Scientist: The target is a bacterial protein from Pseudomonadota, annotated as a DisA checkpoint controller nucleotide-binding protein, possibly just one domain of it. Our binder is a helical miniprotein of 92 residues.

Target sequence: MDTLAGLLRLIRCLDSRGIPAFSGLGLIVYETLSHLPCLPLAAAAADTQANEVVGALAEYSQRHSERHDGFHLLNRHFQLTHSAHYIAPPVSKVMRWQPSRCVGARTMTAVLASSVEGILLTASVSSDHSVRLFQAGKPVFEAIGGLPDG

Starting binder: SVDEAIKEEIRWAEEILDNPEDPQYDFFLIMHLILRLVIEILQKDPKNPKKLINEIRKLLRRARKFAERHGFDLDEVRTLEKLVKAAERRLN

Where does it sit?

Colleague: On a surface formed by target residues Cys38 to Leu41, Tyr86 to Arg96 and Cys102 to Leu112. These structures and all effects on binding are computed, with nothing measured in an assay. Swapped residues are always the binder's, their contact partners are the target's, and each round is compared with the working design, the best so far.

Scientist: The first round swaps Pro20 to Glu, Glu21 to Ile and His32 to Ile. The loop residues Pro20 and Glu21 graze and touch Arg96, respectively. His32, in helix 2, nestles among Ala88, Pro89, Val91, Met108 and Leu112, hydrogen-bonding to Pro89's backbone. Does binding become more or less favourable?

Colleague: It is predicted to be about unaffected. Ile32 keeps only Met108, the loop pair lets go, and binder Asp26 loses its salt bridge to Arg96. The contacts don't explain why this costs so little.

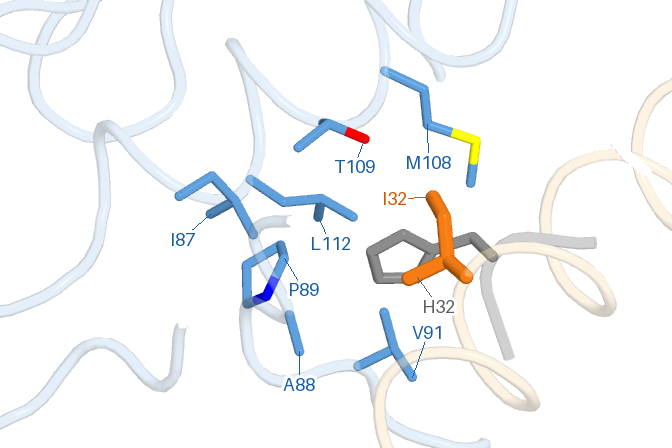
His32 to Ile near target Pro89, Val91 and Met108, with the old side chain gray, the new one orange and target residues blue. Dashes in these pictures mark polar contacts in a single prediction; a bond that most other predictions lack is treated as absent in the text.

Scientist: Try Tyr25 to Glu, Leu29 to Arg and Leu35 to Phe, all in helix 2. Tyr25 bonds to Met95's backbone and touches Cys102 and Met108, Leu29 meets Arg96 and Met108, and Leu35 meets Tyr86. Harmful or helpful?

Colleague: Harmful, the prediction says. No reliable bound arrangement emerges, perhaps because charges now face greasy Met108.

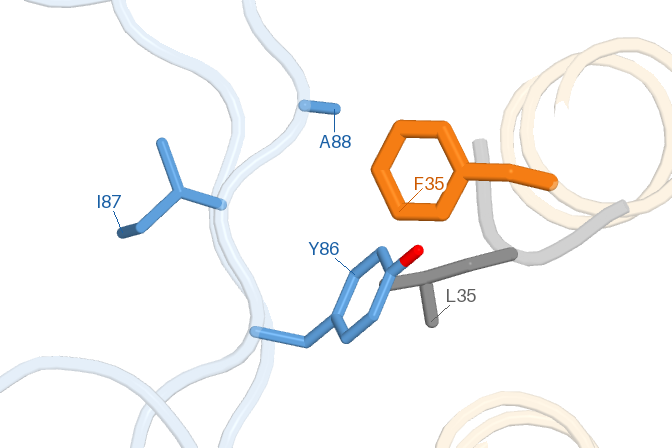
Leu35 to Phe beside target Tyr86, Ile87 and Ala88.

Scientist: Characterise the outcome of Glu15 to Tyr, Asp22 to Trp and Tyr25 to Leu. Of these, only Tyr25 has a steady hold, around Met95 and Met108.

Colleague: Impaired binding is predicted, with the binder's placement uncertain. Leucine is greasy but lacks tyrosine's ring and hydrogen-bonding hydroxyl, which may matter, though the added aromatics could also interfere.

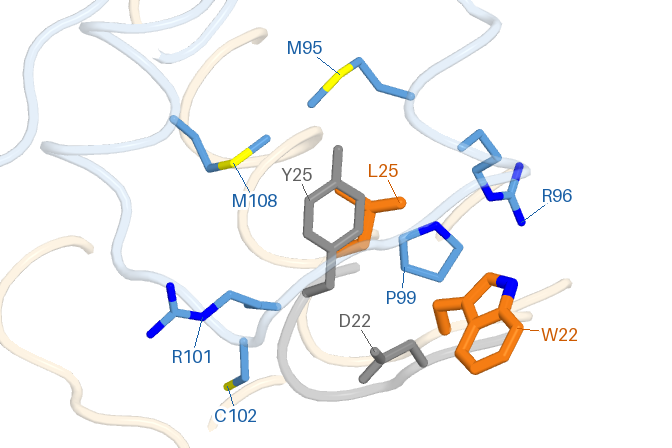
Tyr25 to Leu and Asp22 to Trp near target Met95, Arg96 and Met108.

Scientist: Ile16 and Glu21 rest against Arg96, and Arg36 against Ala88 and Pro90. For tighter binding, is Ile16 to Tyr, Glu21 to Trp and Arg36 to Met worth synthesizing?

Colleague: No, it is expected to bind worse, and the modelled complex is unreliable. Bulky rings might crowd Arg96, and methionine lacks arginine's polar tip.

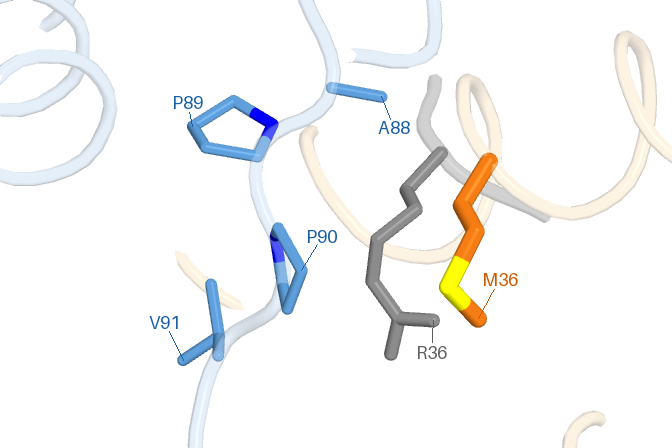
Arg36 to Met beside target Ala88, Pro89 and Pro90.

Scientist: How is binding affected by Leu35 to Phe with Asp75 to Phe? Leu35 touches Tyr86, while Asp75, in helix 4, has no steady partner.

Colleague: It stays about level in the prediction. Phe35 spreads across Leu39, Tyr86, Ile87 and Ala88, and Phe75 reaches Asp69, but binder Gln43 loses its bond to Cys38's backbone. The ring seems tolerated at 35, which points to the charged swaps as round two's problem.

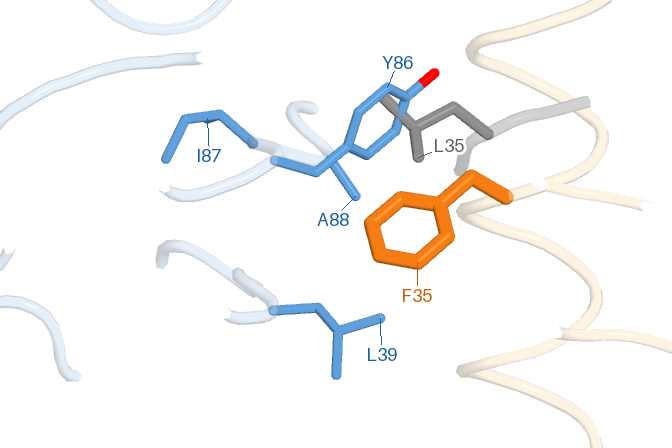
Leu35 to Phe among target Leu39, Tyr86, Ile87 and Ala88.

Scientist: Phe28, in helix 2, lies over Val103 and Gly104, and Arg36 over Ala88 and Pro90. Would Phe28 to Asp with Arg36 to Glu help or harm?

Colleague: Harm, according to the model, which finds no convincing docked position. Both acids would face nonpolar surface, probably shedding water with no opposite charge to compensate.

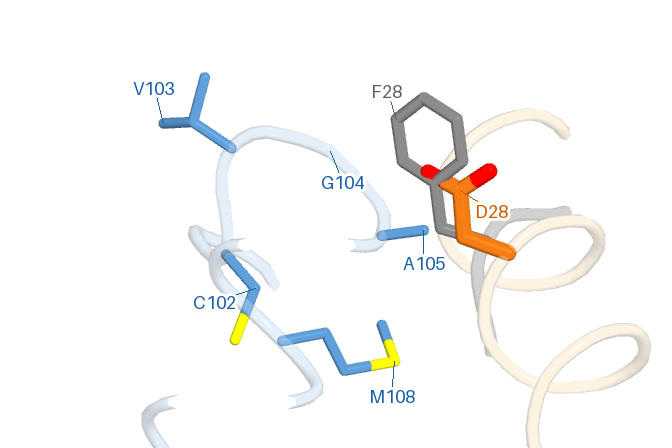
Phe28 to Asp near target Val103, Gly104 and Met108.

Scientist: Describe the outcome of Asn19 to Leu and Glu21 to Gln. In that loop, Asn19 brushes Arg96 and Glu21 leans on it.

Colleague: Essentially unchanged binding is predicted. Gln21 still leans there, and Leu19 bonds to Arg96 through its backbone. Position 21 seems not to need a charge.

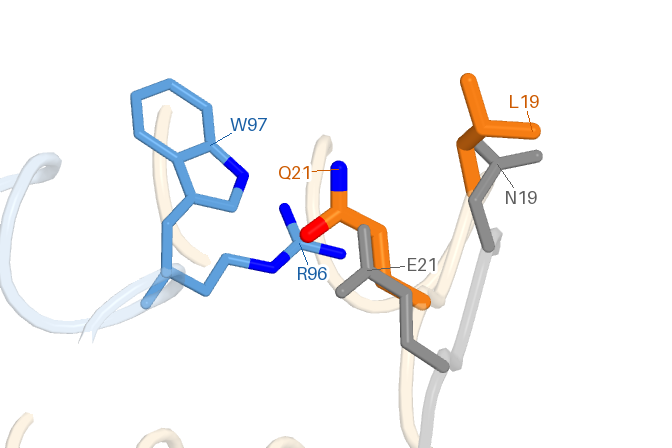
Glu21 to Gln and Asn19 to Leu beside target Arg96 and Trp97.

Scientist: Is His32 to Leu with Ala86 to Arg worth making? His32 sits between Pro89, Val91 and Met108 with its backbone bond, while Ala86, in helix 4, holds nothing.

Colleague: Yes, predicted binding is far better, and this becomes the working design. Leu32 contacts Pro89 and Val91, Arg86 grazes Pro40 and Leu41, and binder Phe28 gains Ala105 and Met108. Leucine may suit this greasy hollow better than polar histidine, and suit a helix better than round one's isoleucine. Neither swap is tested alone, so the credit stays shared.

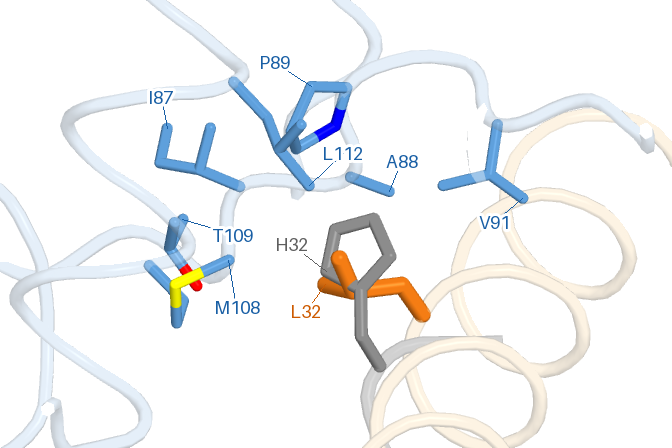
His32 to Leu among target Pro89, Val91, Met108 and Leu112.

Scientist: What happens to binding with Gln24 to Tyr and Glu76 to Asp? Gln24, in helix 2, has no lasting contact, and Glu76, in helix 4, skims Ala105.

Colleague: Predicted affinity goes down. Tyr24 finds Arg101 and Met108, and Asp76 still skims Ala105, but binder Trp12 loses Ser92. Aspartate may weaken helix 4, though the contacts leave the cause open.

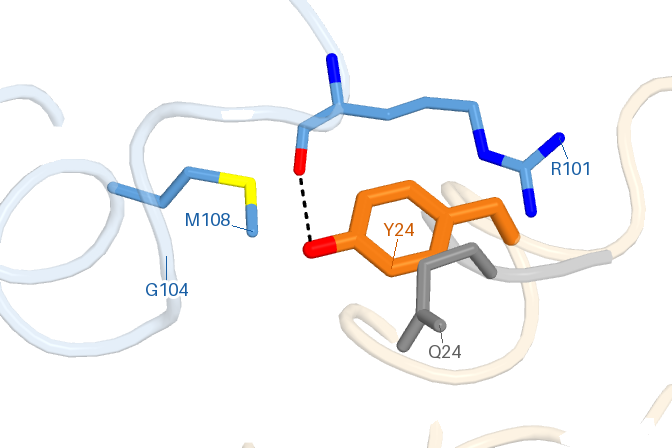
Gln24 to Tyr near target Arg101, Gly104 and Met108.

Scientist: Leu33, in helix 2, rests on Val91, and Asp75 is free of the target. Are Leu33 to Ile and Asp75 to Asn harmful or helpful?

Colleague: Harmful, as modelled. Asn75 stays free, Ile33 only just reaches Val91, and binder Leu32 loses Pro89. Isoleucine branches close to the backbone, which may fit this helix poorly.

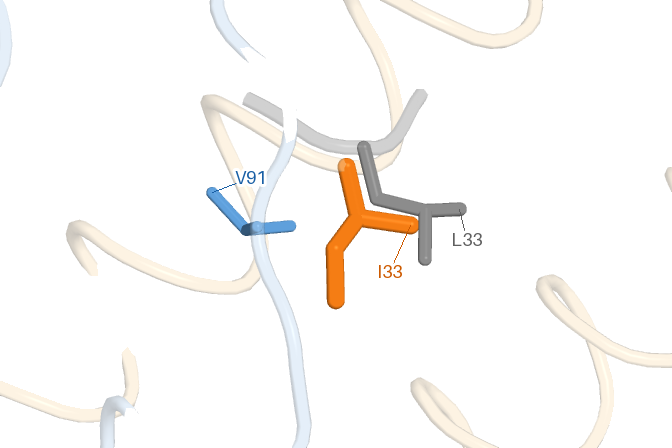
Leu33 to Ile beside target Val91.

Scientist: Characterise Phe28 to Ile, Leu33 to Ile and Gln43 to Leu. Phe28 now covers Ala105, Met108 and Leu112, Leu33 meets Val91, and Gln43 bonds to Cys38's backbone.

Colleague: Weaker binding is expected. Ile33 keeps Val91, Ile28 trades Leu112 for Gly104, and Leu43 touches Pro37 but cannot make the hydrogen bond. Losing that bond or the broad ring could contribute.

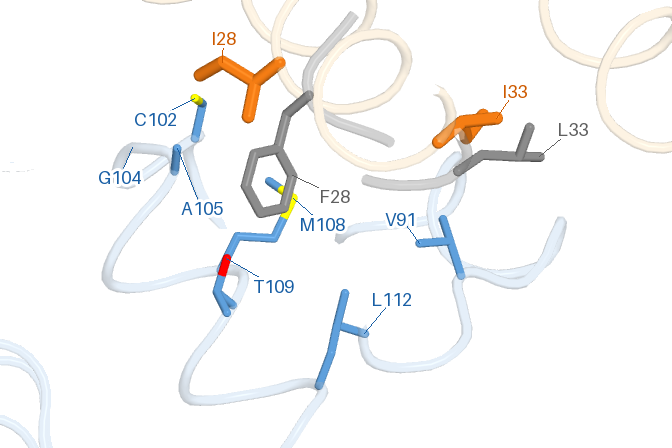
Phe28 to Ile and Leu33 to Ile near target Val91, Ala105 and Met108.

Scientist: None of Arg11, Gln24 and Glu40 holds the target steadily. Would you synthesize Arg11 to Asp, Gln24 to Tyr and Glu40 to Leu?

Colleague: Yes, it is predicted to bind better, and all three join the working design. Tyr24 settles on Val103, Leu40 grazes Pro37, and Asp11 stays clear. Binder Phe28 gains Val103, and Leu29 gains Met95 and Met108. Wider nonpolar coverage may help, but Tyr24 also appears in round nine's weaker variant, so its value may depend on its company.

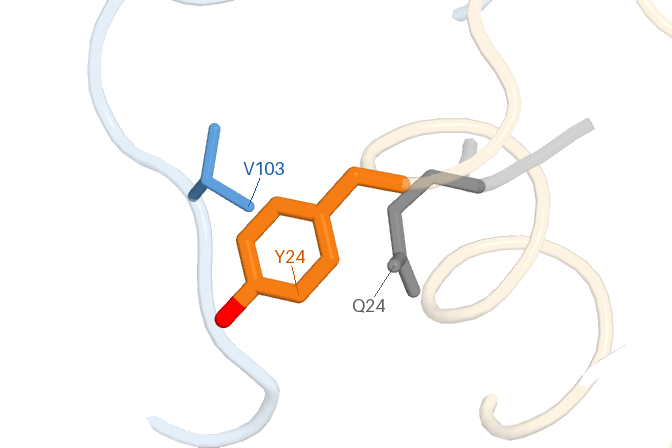
Gln24 to Tyr beside target Val103.

Scientist: Trp12, in helix 1, spans Val91, Ser92 and Lys93. Leu33 touches Val91, and loop residue Asn48 has no partner. How does binding respond to Trp12 to Glu, Leu33 to Ile and Asn48 to Lys?

Colleague: It drops sharply in the prediction. Ile33 keeps Val91 and Lys48 stays clear, but Glu12 merely brushes Lys93, and binder Ile16, Asn19 and Glu21 all release Arg96. The large ring plausibly anchors that whole side.

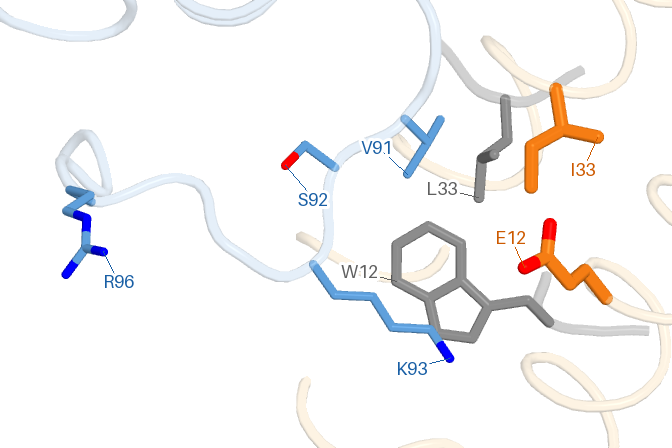
Trp12 to Glu and Leu33 to Ile near target Val91, Ser92, Lys93 and Arg96.

Scientist: Is Phe28 to Ile with Leu35 to Gly helpful or harmful? Phe28 covers Val103, Gly104, Ala105 and Met108, and Leu35 touches Tyr86.

Colleague: Harmful, by the prediction. Ile28 misses Val103, and Gly35 hardly reaches Tyr86 or Ala88. Both shrink the nonpolar face, and glycine probably loosens the helix too.

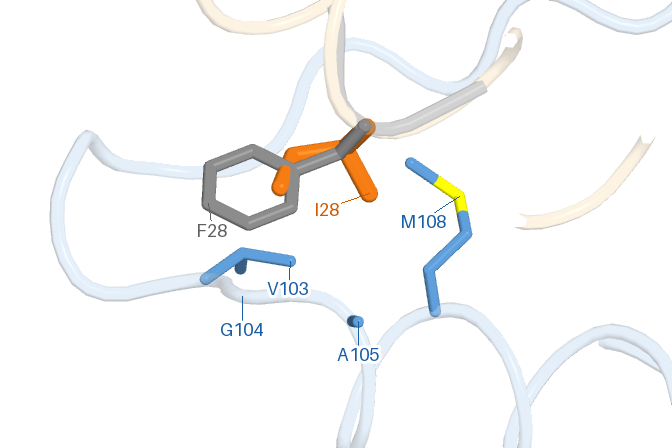
Phe28 to Ile near target Val103, Gly104, Ala105 and Met108.

Scientist: Asp26, in helix 2, forms a salt bridge with Arg96. Arg36 lies along Ala88, Pro89 and Pro90, bonding to Ala88's backbone. What comes of Asp26 to Glu and Arg36 to Leu?

Colleague: Greatly impaired binding, as computed. Glu26 loses the bridge despite keeping its charge, so length may matter. Leu36 touches Pro37 and Ala88 but gives up the hydrogen bond. Binder Ile16 and Asn19 also leave Arg96.

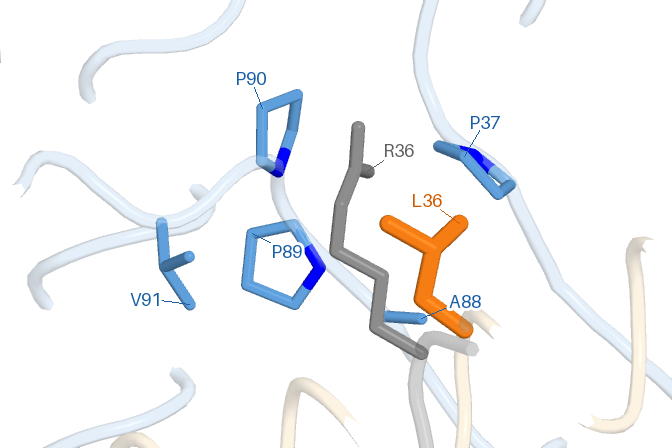
Arg36 to Leu near target Pro37, Ala88, Pro89 and Pro90.

Scientist: Is Leu33 to Ile, Asp45 to Lys and Ile53 to Val worth making? Leu33 meets Val91, while Asp45, in a loop, and Ile53, in helix 3, lack target partners.

Colleague: No, it is expected to bind far worse. Ile33 retains Val91 and the others stay clear, while binder Phe28 loses Val103 and Leu29 loses Met95. That hardly explains so large a fall; the binder's own packing may suffer.

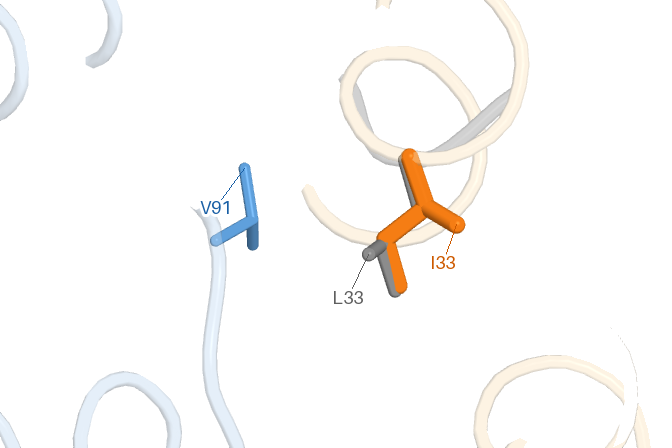
Leu33 to Ile next to target Val91.

Scientist: Tyr25 holds Met95 and Met108, Phe28 covers the Val103 to Met108 patch, and Ile39 meets Pro37, Leu39, Tyr86 and Ala88. How do Tyr25 to Asp, Phe28 to Tyr and Ile39 to Asn affect binding?

Colleague: Predicted binding falls steeply, leaving no trustworthy complex. Each swap adds polarity against largely nonpolar surface, a likely cause.

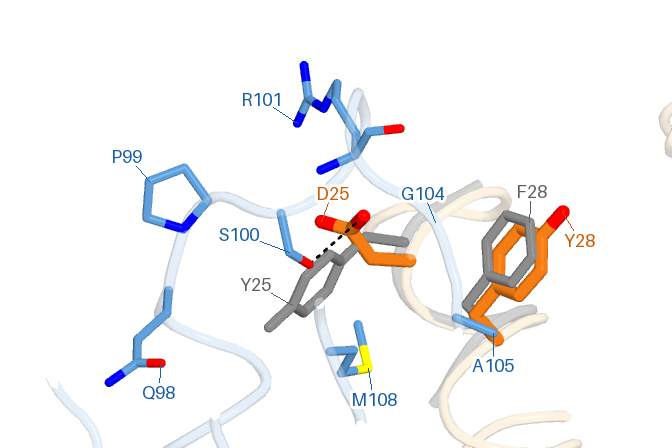
Tyr25 to Asp and Phe28 to Tyr near target Arg101, Gly104 and Met108.

Scientist: Which design comes out best overall?

Colleague: Round twelve's, carrying Arg11 to Asp, Gln24 to Tyr, His32 to Leu, Glu40 to Leu and Ala86 to Arg. It is predicted to bind far better than the start, with a confidently modelled interface. There, Leu32 sits against Ala105 and Met108, and Arg86 bonds to the backbone of Pro40 and Leu41.

Final binder: SVDEAIKEEIDWAEEILDNPEDPYYDFFLIMLLILRLVILILQKDPKNPKKLINEIRKLLRRARKFAERHGFDLDEVRTLEKLVKRAERRLN

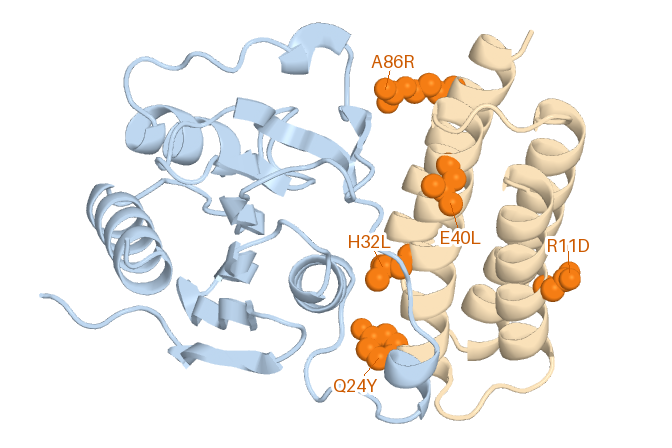
The final complex, target pale blue and binder pale orange, with side chains that differ from the start as orange spheres.

Scientist: So what does this target want from a binder?

Colleague: The predictions favor a nonpolar face on binder helix 2: Tyr25, Phe28, Leu29 and Leu32 around target Met108, Leu33 on Val91, and Leu35 and Ile39 by Tyr86. Binder Trp12 supplies a broad ring beside Val91 to Lys93. Around these, they favor well-placed polar groups: binder Asp26 pairing with Arg96, and Tyr25, Arg36, Gln43 and Arg86 bonding to target backbone. Binder positions 19 and 21 look more forgiving.

They disfavor charges on the greasy face, smaller replacements for the aromatic anchors, glycine at 35, isoleucine at 33, and removing Asp26 or Arg36. Since these swaps all come in groups, each individual preference remains an inference.